Shaping a nanobody against an AdoMet activation domain

A tyrosine on one of the target's helices makes a natural landmark for a binder, offering both a broad ring to lean on and a hydroxyl for hydrogen bonds. It belongs to an AdoMet activation domain-containing protein from the Bacteroidota/Chlorobiota group, and the binder here is a 120-residue nanobody. All the structures and binding effects described are computed predictions, and none has been measured.

The target sequence: MIRAFTYEFEELGVIPADLYDLMGFEEDLPEPFPEMIAYALSKAPQLFNIRGGFKRFESIEVNLLNETLKLENELFHPSKIVTTQLRKSSAAALFVCTAGEGISNHAAKTTKNDPVLAYIFDVLGSVTVEKAMDNIQMELNHEVKQEGMNISDRYSPGYCNWSVSEQQKLFSLLPKNFCGVTLSASSLMHPIKSISGIIGIGTGLTQKGYQCKWCSDTNCIFRRIKRTK

The starting nanobody: EVQLVESGGGLVQPGGSLRLSCTTSTSIFISNIMGWYRQAPGKQRELVASIGFLGPTKYADSMKGRFTISRDNARNTVFLEMNNLTTEDTAVYYCNARDIVPGGQGLQYWGQGTQVTVSS

Predicted complex (target, then binder):
């Protein structure tokens, strides 16, 4: 089953605080950054072409010993961490979401005259696609809950020791140009402000949070405490 | 592909100072958050300091103001100034960088590490 979504920027509820964490600020932004962020947000509605969606697969084979996932005719090697987190999946969804090209084109156009503002537009693009995917993930979760199941967190090639080259396999299972996203030969998505990955579906799954905590055995930059218990 | 190259490690006496540097070995600069981690033998890798593109810094509590992180965005370089070193600072120090490309394209990169040894 395939689902596709579009969003206007205003539907996503992006606020200045959403940018602070990605920029590395904890609480207070020094001047002039709050004003610059407010300006970027005022321009944002015209800079985005937000599209995303998922394809559900009725079965997934997870092999912890071999650290593999099998979906239809494709065998993924996502790493021990991702395999462990998905081990209770009986089904899965592959997803794609993009902010479109406009935000990146505007950031590039801004760079020579105002590189700080260009950086802020670049951050805004990343925040926006993640927010859009949060909404799509909530839609999937709602559908799956009505079936008596749960979803996992989302996992992407390029994270948690999962090779970015496996995006080629992921896109081979999706419609051509799904949500307007294409891959280069080097497995990079176009538009650049795009995400792809997998969400597990099953009765024993939980969403544990967005942090790099799940990449704890992979030297993730945002990890604080590795193990509990 | 981004590669990070550390330098400035070595042997130093207690109370001494070192300055580590980390430069990309490619034309691509990962421009969001850069930082330094360290790993002593038998211990987990731990954050030492990080610095964002616009300058916000974060330090591990155990550094007690002895270490200073800085960056030169024009030269794609991050620095760690380490002062008043003790034997507990002996470790391999790793440069780390993270870009702001979302999702699976939001990669983090590690250097090979540079050894810092504090001994008399």
């Amino acid at each position: 089953m395939i689902r596709a979504f579009t969003y206007e920027f205003e539907e996503l509820g992006v606020i200045p605080a959403d940018l602070y964490d990605l920029m590395g600020f904890e609480e207070d932004l020094p001047e002039p950054f709050p004003e610059m962020i407010a300006y970027a947000l005022s321009k944002a509605p015209q800079l985005f072409n937000i599209r995303g969606g998922f394809k559900r697969f009725e079965s997934i084979e997870v092999n912890l010993l071999n650290e593999t996932l099998k979906l239809e005719n494709e065998l993924f090697h996502p790493s021990k961490i991702v395999t462990t987190q998905l081990r209770k999946s009986s089904a899965a969804a592959l997803f794609v979401c993009t902010a479109g090209e406009g935000i990146s084109n505007h950031a590039a156009k801004t760079t020579k005259n105002d590189p700080v503002l260009a950086y802020i537009f670049d951050v805004l693009g990343s925040v926006t696609v993640e927010k859009a995917m949060d909404n799509i993930q909530m839609e999937l979760n709602h559908e799956v809950k009505q079936e008596g199941m749960n979803i996992s967190d989302r996992y992407s090639p390029g994270y948690c020791n999962w090779s970015v080259s496996e995006q080629q396999k992921l896109f081979s299972l999706l419609p051509k140009n799904f949500c307007g996203v294409t891959l280069s030969a080097s497995s990079l998505m176009h538009p650049i402000k795009s995400i792809s990955g997998i969400i597990g579906i099953g009765t024993g799954l939980t969403q544990k949070g967005y942090q790099c905590k799940w990449c704890s055995d992979t030297n993730c930059i945002f990890r604080r405490i590795k193990r509990t218990k | 592909e981004v590669q990070l190259v550390e330098s400035g490690g070595g042997l130093v006496q207690p109370g001494g100072s070192l300055r580590l540097s980390c430069t990309t070995s490619t034309s691509i600069f990962i421009s969001n958050i850069m930082g330094w981690y360290r790993q002593a033998p038998g211990k987990q890798r731990e954050l030492v300091a990080s610095i964002g593109f616009l300058g916000p810094t974060k330090y591990a509590d155990s550094m007690k103001g002895r270490f200073t992180i800085s960056r030169d965005n024009a030269r794609n370089t991050v620095f760690l100034e380490m002062n008043n070193l003790t034997t507990e600072d002996t470790a391999v120090y790793y440069c780390n960088a993270r870009d702001i490309v979302p999702g699976g394209q939001g990669l983090q990169y590690w250097g090979q590490g540079t050894q810092v040894t504090v001994s008399s």

Numbering runs sequentially along each chain, without an antibody scheme. At the start, the nanobody's CDR1 and CDR2 loops gather around that tyrosine, target Tyr119. CDR3 stretches from the same helix toward target Tyr159, Leu188 and Met189. Each mutant is made from, and compared with, the best design so far, called the parent sequence.

The first mutant changes Gln105 to Asn, Leu107 to Gly and Gln108 to Glu in CDR3, and is expected to enhance affinity greatly. The shorter Asn105 keeps the hydrogen bonds to the backbone of target Met189 and Ile192. As the pose shifts, Gly107 trades leucine's contact with target Gly158 for a backbone hydrogen bond to Tyr159. Position 108, previously almost idle, now lies against target Tyr159 and bonds to the backbone of Gly158 and Cys160. A firmer hold on this loop probably explains the gain, though no single change can claim it. All three carry forward.

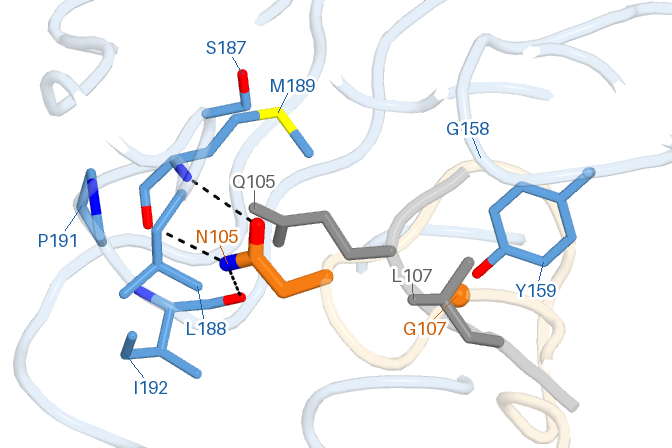
Gln105 to Asn and Leu107 to Gly near target Gly158, Tyr159, Leu188 and Met189, with old side chains gray, new ones orange and target residues blue. Dashes in these pictures mark polar contacts in a single prediction; the text follows the consensus of the predictions, so the two can differ.

Leu54 to Phe, in CDR2, is predicted to be very harmful. Both side chains sit among target Phe33, Val116 and Tyr119, so the local contacts do not explain the drop. The rigid ring may fit less comfortably and disturb other parts of the binder, as Pro56 leaves target Gly24 and Ile100 leaves target Val123.

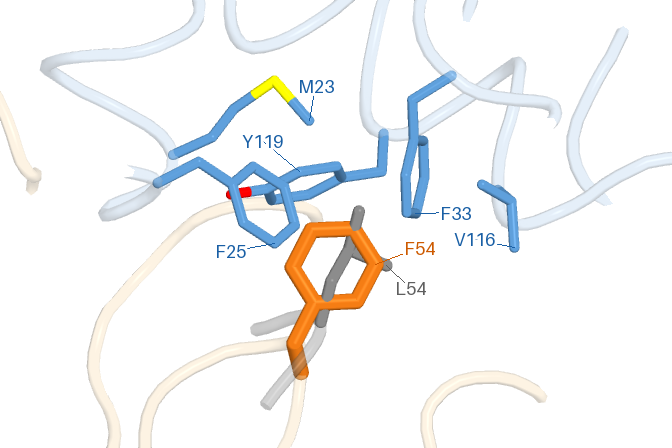
Leu54 to Phe among target Phe33, Val116 and Tyr119.

With Gly103 changed to Thr in CDR3, the nanobody is much less likely to bind, by the model. Glycine pairs backbone to backbone with target Ser196. Threonine instead hydrogen-bonds to target Glu130 and touches Ser156 and Ile195, while the binder moves. The loop may depend on glycine's small size or unusual backbone freedom.

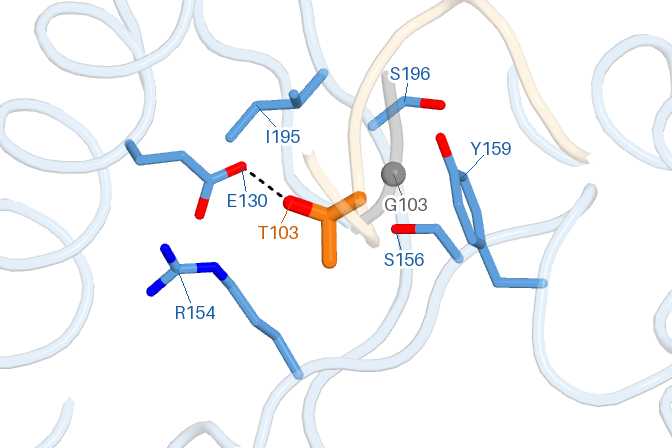
Gly103 to Thr beside target Glu130, Ser156, Ile195 and Ser196.

Combining Ile33 to Tyr, Pro56 to His and Gly103 to Ile, one change in each CDR, is expected to hurt badly. Position 33 still meets target Ile221, and His56 keeps target Phe25 but loses Gly24. Ile103 rests on target Arg154, without the bond to Ser196. Losing the glycine is a plausible cause, although the other changes may contribute.

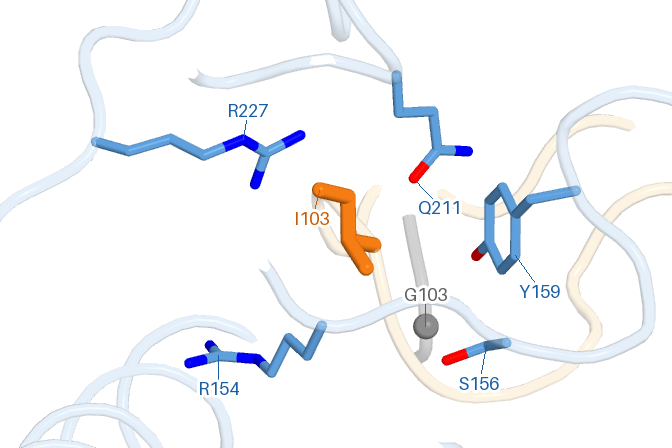
Gly103 to Ile near target Arg154, Ser156 and Tyr159, with the old binder laid onto the new pose.

A mutant carrying Phe53 to Tyr, Gly103 to His and Gly106 to Ala is far inferior by the score. The CDR2 ring at 53 stays on target Tyr119, and position 106 in CDR3 still only grazes target Tyr159. His103 exchanges the bond to target Ser196 for bonds to Glu130 and the backbone of Arg154. Meanwhile binder Glu108 loses its bond to target Cys160, suggesting that new contacts at 103 come at the expense of the wider loop.

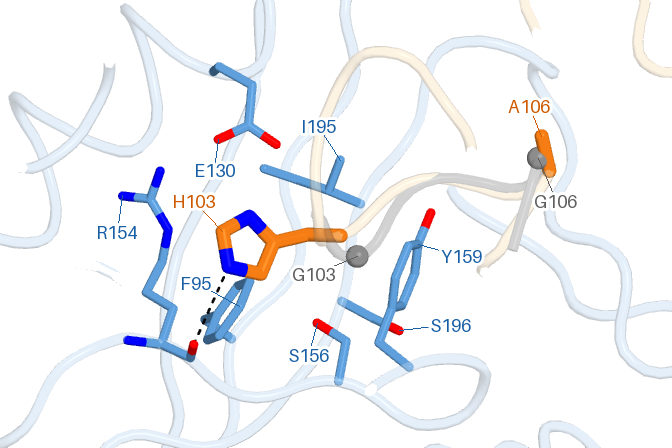
Gly103 to His and Gly106 to Ala with target Glu130, Arg154, Tyr159 and Ser196.

Changing Ile100 to Leu, Gly104 to Ala and Gly107 to Val in CDR3 is expected to reduce affinity. Leu100 keeps target Leu22 but leaves the helix residues Val123 and Ser126 for Trp214. In the altered pose, positions 104 and 107 both lose their backbone hydrogen bonds to target Tyr159. Even modest substitutions can add up to a rearranged loop.

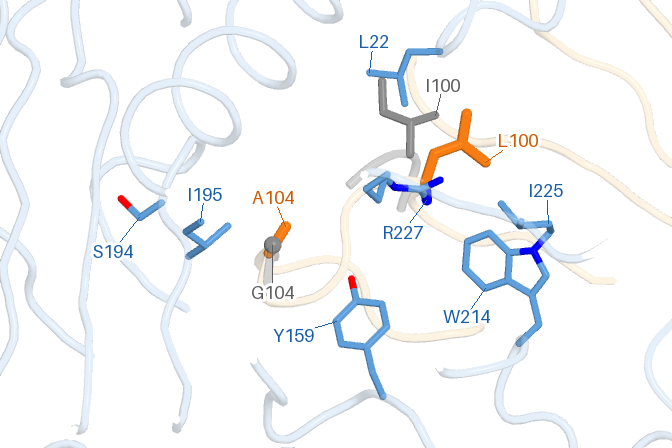
Ile100 to Leu and Gly104 to Ala near target Leu22, Tyr159 and Trp214.

Lys58 to Thr in CDR2, with Ile100 to Tyr and Pro102 to Val in CDR3, is predicted to be strongly harmful. Position 58 makes little contact either way. Tyr100 hydrogen-bonds to target Tyr119 and the backbone of Leu22, but gives up Val123 and Ser126. Proline at 102 lies against target Tyr210 and Phe222, whereas valine moves to Tyr159. Extra bulk and the loss of proline's stiffness could both unsettle CDR3.

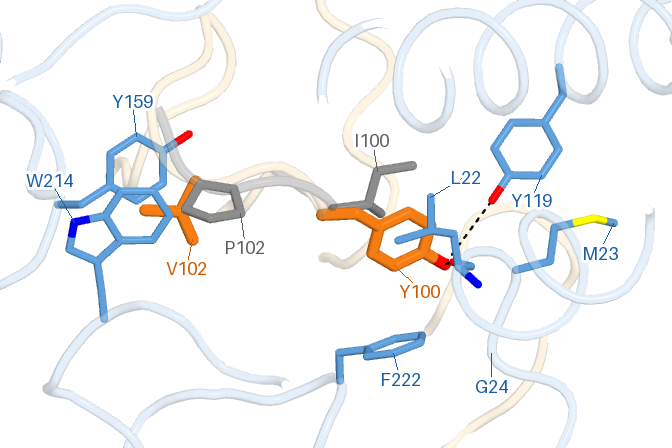
Ile100 to Tyr and Pro102 to Val with target Leu22, Tyr119, Tyr159 and Phe222.

Replacing three CDR3 glycines, Gly103 to Ser, Gly106 to Pro and Gly107 to Ser, makes binding much less likely, by the model. Ser103 bonds to target Glu130 and Pro106 reaches target Val164, but the backbone bonds from 103 to target Ser196 and from 107 to target Tyr159 disappear. A less flexible loop may be unable to follow its earlier path.

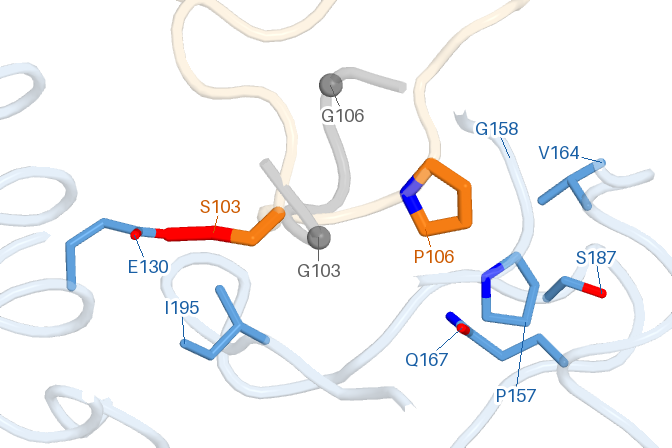
Gly103 to Ser and Gly106 to Pro near target Glu130, Val164 and Ile195.

Phe29 to Ile in CDR1, together with Pro56 to Trp and Lys58 to Thr in CDR2, is inferior by the score. The smaller Ile29 keeps target Ile192 but no longer reaches Leu188. Trp56 leaves target Gly24, meets Phe25 and Lys229, and bonds to the backbone of Met23, while Thr58 hardly engages. Because the whole pose moves, the cost is hard to assign.

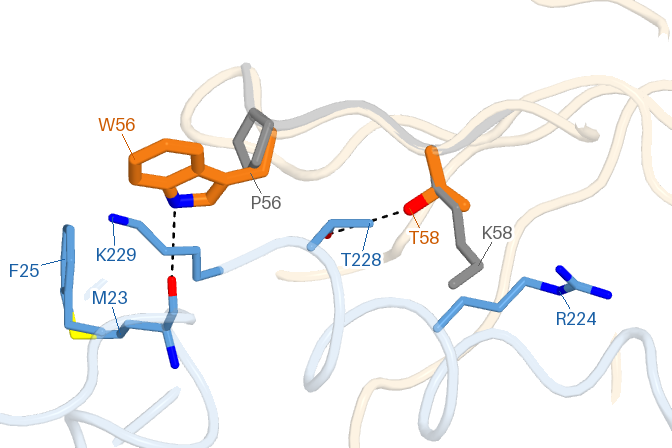
Pro56 to Trp and Lys58 to Thr near target Met23, Phe25, Arg224 and Lys229, with the old binder overlaid on the new pose.

Pro56 to Ile, on its own, is predicted to be helpful. Isoleucine preserves proline's contacts with target Gly24 and Phe25 and extends to Met23. Its branched hydrocarbon side chain probably covers this greasy helix end more fully, outweighing a lost hydrogen bond between binder Ser31 and target Asp122. Ile56 joins the parent sequence.

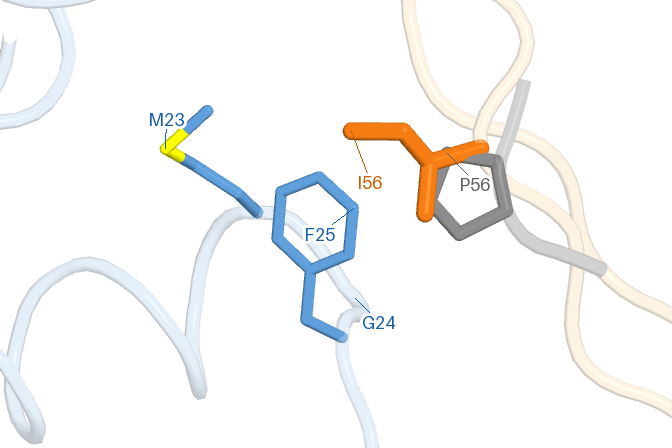
Pro56 to Ile beside target Met23, Gly24 and Phe25.

Ile100 to Pro is expected to reduce affinity sharply. Isoleucine spans target Leu22, Val123 and Ser126, while proline reaches only Leu22. The binder also shifts, and its Ile56 loses target Met23. Proline seems too short, or too restrictive for the backbone, to bridge these helices.

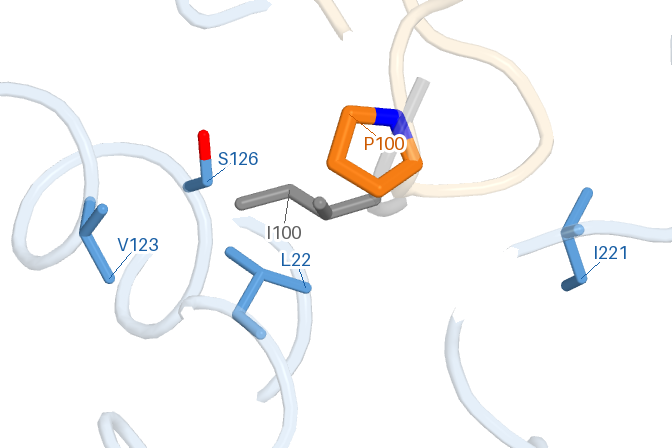
Ile100 to Pro with target Leu22, Val123 and Ser126.

Next door in CDR3, Asp99 to Pro is expected to hurt. Either residue rests against target Tyr159, so that contact offers no explanation. The effect may travel through the backbone, since binder Phe29, Ile30 and Ile56 lose touch with target Leu188, Asp122 and Met23, respectively.

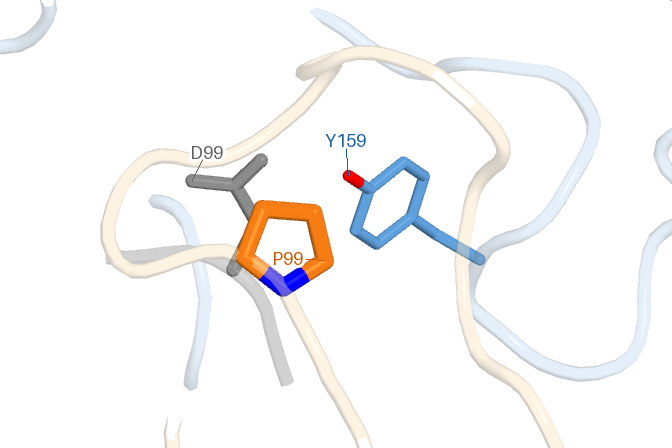
Asp99 to Pro next to target Tyr159.

The mutant with Gly52 to Asn, Ile100 to Met and Gly107 to Leu is superior by the score. In CDR2, where glycine has no lasting contact, Asn52 hydrogen-bonds to target Tyr119 and the backbone of Met23. Flexible Met100 retains target Leu22, Val123 and Ser126 and adds Tyr119. Leu107, the starting residue in a new context, keeps the backbone bond to target Tyr159 while covering Val164 and Leu188. Any of these could supply the gain, and all three are kept. Binder Gly103 loses its bond to target Ser196 here, so that bond alone is unlikely to explain the earlier results at 103.

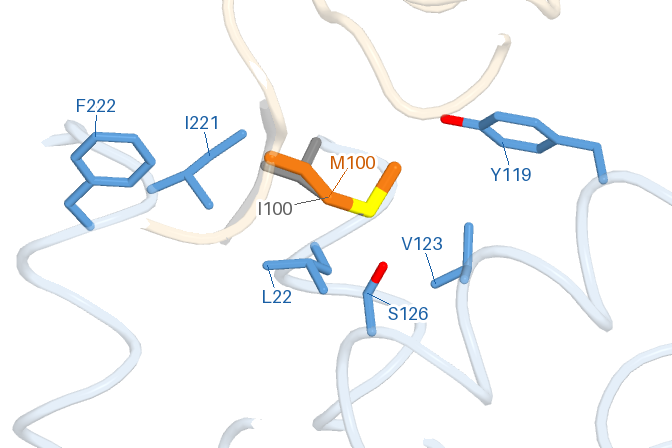
Ile100 to Met among target Leu22, Tyr119, Val123 and Ser126.

Phe29 to Val and Ile33 to Glu in CDR1, plus Gly104 to Arg in CDR3, are predicted to be very harmful. Position 29 loses an already faint contact, and Glu33 swaps packing against target Ile221 for a salt bridge with Arg224. Arg104 forfeits the backbone bond to target Tyr159 and lands beside Ile192 and the positively charged Lys193. That lost bond and the likely repulsion may outweigh the salt bridge.

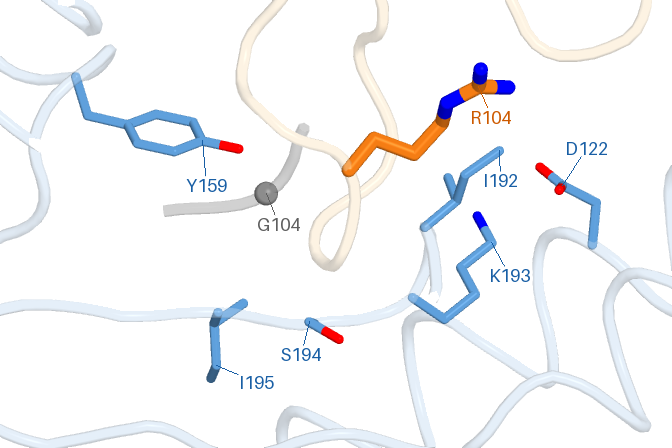
Gly104 to Arg near target Tyr159, Ile192 and Lys193.

Changing Asn105 to His, Leu107 to Arg and Glu108 to Gln leaves the nanobody far less likely to bind, by the model. His105 abandons the backbone of target Met189 and Ile192 for Ser156 and Gln167. Arg107 still touches target Val164 and Leu188 but no longer bonds to Tyr159, and Gln108 loses the bonds to target Gly158 and Cys160. Much of CDR3's hydrogen-bond network comes apart, which probably accounts for the drop.

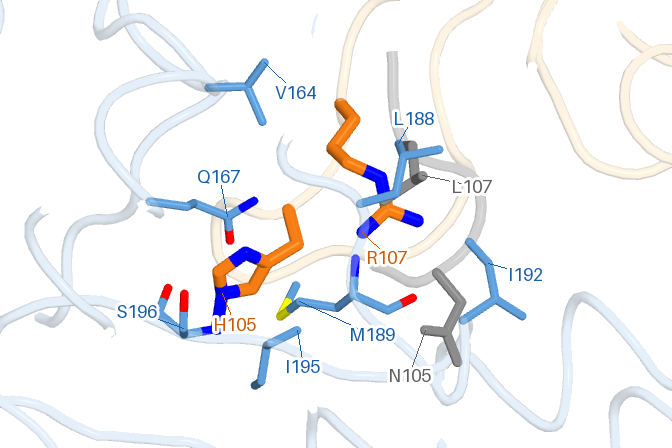
Asn105 to His and Leu107 to Arg near target Val164, Gln167, Leu188 and Met189, with the old binder laid onto the new pose.

Lys58 to Gln is expected to hurt considerably. In the current parent sequence, this CDR2 lysine lies against target Gly24 and bonds to the backbone of Target Asn219, despite the like charge of Arg224 nearby. Glutamine merely brushes Asn219, and the pose changes. Lysine's reach appears to be worth more than relief from the repulsion.

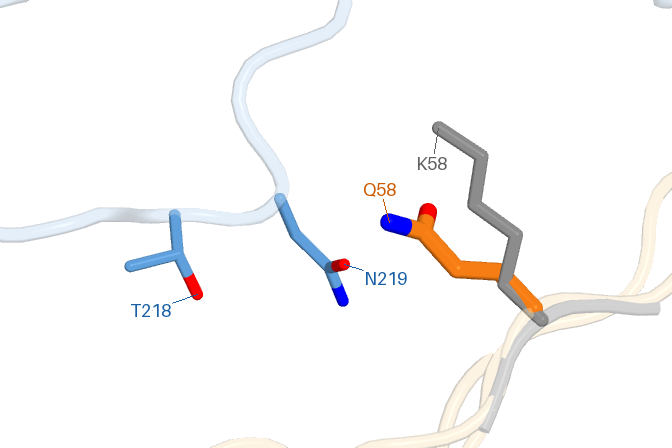
Lys58 to Gln beside target Thr218 and Asn219, with the old binder overlaid on the new pose.

Together, Asn52 to Leu, Gly103 to Thr and Asn105 to Trp are far inferior by the score. Leu52 touches target Ile221, but its side chain cannot make asparagine's bonds to target Met23 and Tyr119. Thr103 meets target Glu130, and Trp105 leaves target Leu188, Met189 and Ile192 for Cys215. Replacing two well-placed amides and the glycine gives several plausible causes.

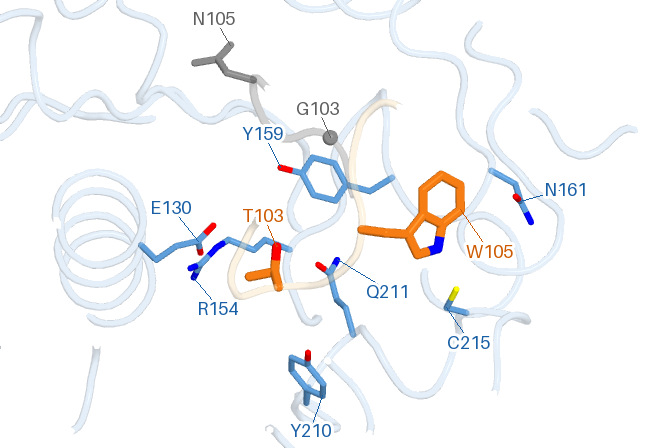
Asn105 to Trp and Gly103 to Thr near target Glu130, Tyr159 and Cys215, with the old binder laid onto the new pose.

The best design overall is the one that adds Asn52, Met100 and Leu107 to its parent sequence. It is far superior to the start by the score, and its interface is predicted with confidence. With position 107 back at leucine, the net changes are Gly52 to Asn, Pro56 to Ile, Ile100 to Met, Gln105 to Asn and Gln108 to Glu.

The final nanobody: EVQLVESGGGLVQPGGSLRLSCTTSTSIFISNIMGWYRQAPGKQRELVASINFLGITKYADSMKGRFTISRDNARNTVFLEMNNLTTEDTAVYYCNARDMVPGGNGLEYWGQGTQVTVSS

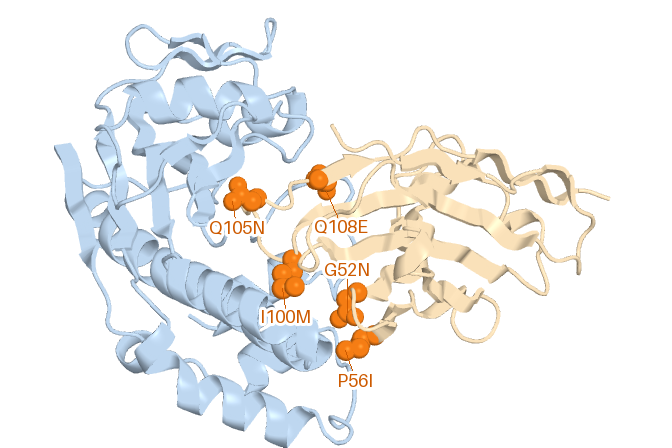
The final complex, with the target pale blue, the binder pale orange and side chains that differ from the start as orange spheres.

Around target Tyr119 and the stretch from Leu22 to Phe25, the predictions favor aliphatic side chains on the binder: leucine at 54, isoleucine at 56, and methionine or isoleucine at 100 to bridge target Leu22, Val123 and Ser126. Beside them, they favor a small amide at 52 and a long lysine at 58 that bond to the target's backbone. Of the gains, only that of Ile56 is shown in isolation.

Around target Tyr159 and Leu188, they favor a CDR3 held by hydrogen bonds involving the backbone, with glycine at 103 and 104, asparagine at 105, leucine at 107 and glutamate at 108, though much of this evidence comes from combined changes. They argue against a side chain at binder position 103, proline at 99 or 100, phenylalanine at 54 and glutamine at 58, and more tentatively against a positive charge near target Lys193. New contacts tend to be favored when they leave this packing and bonding largely in place.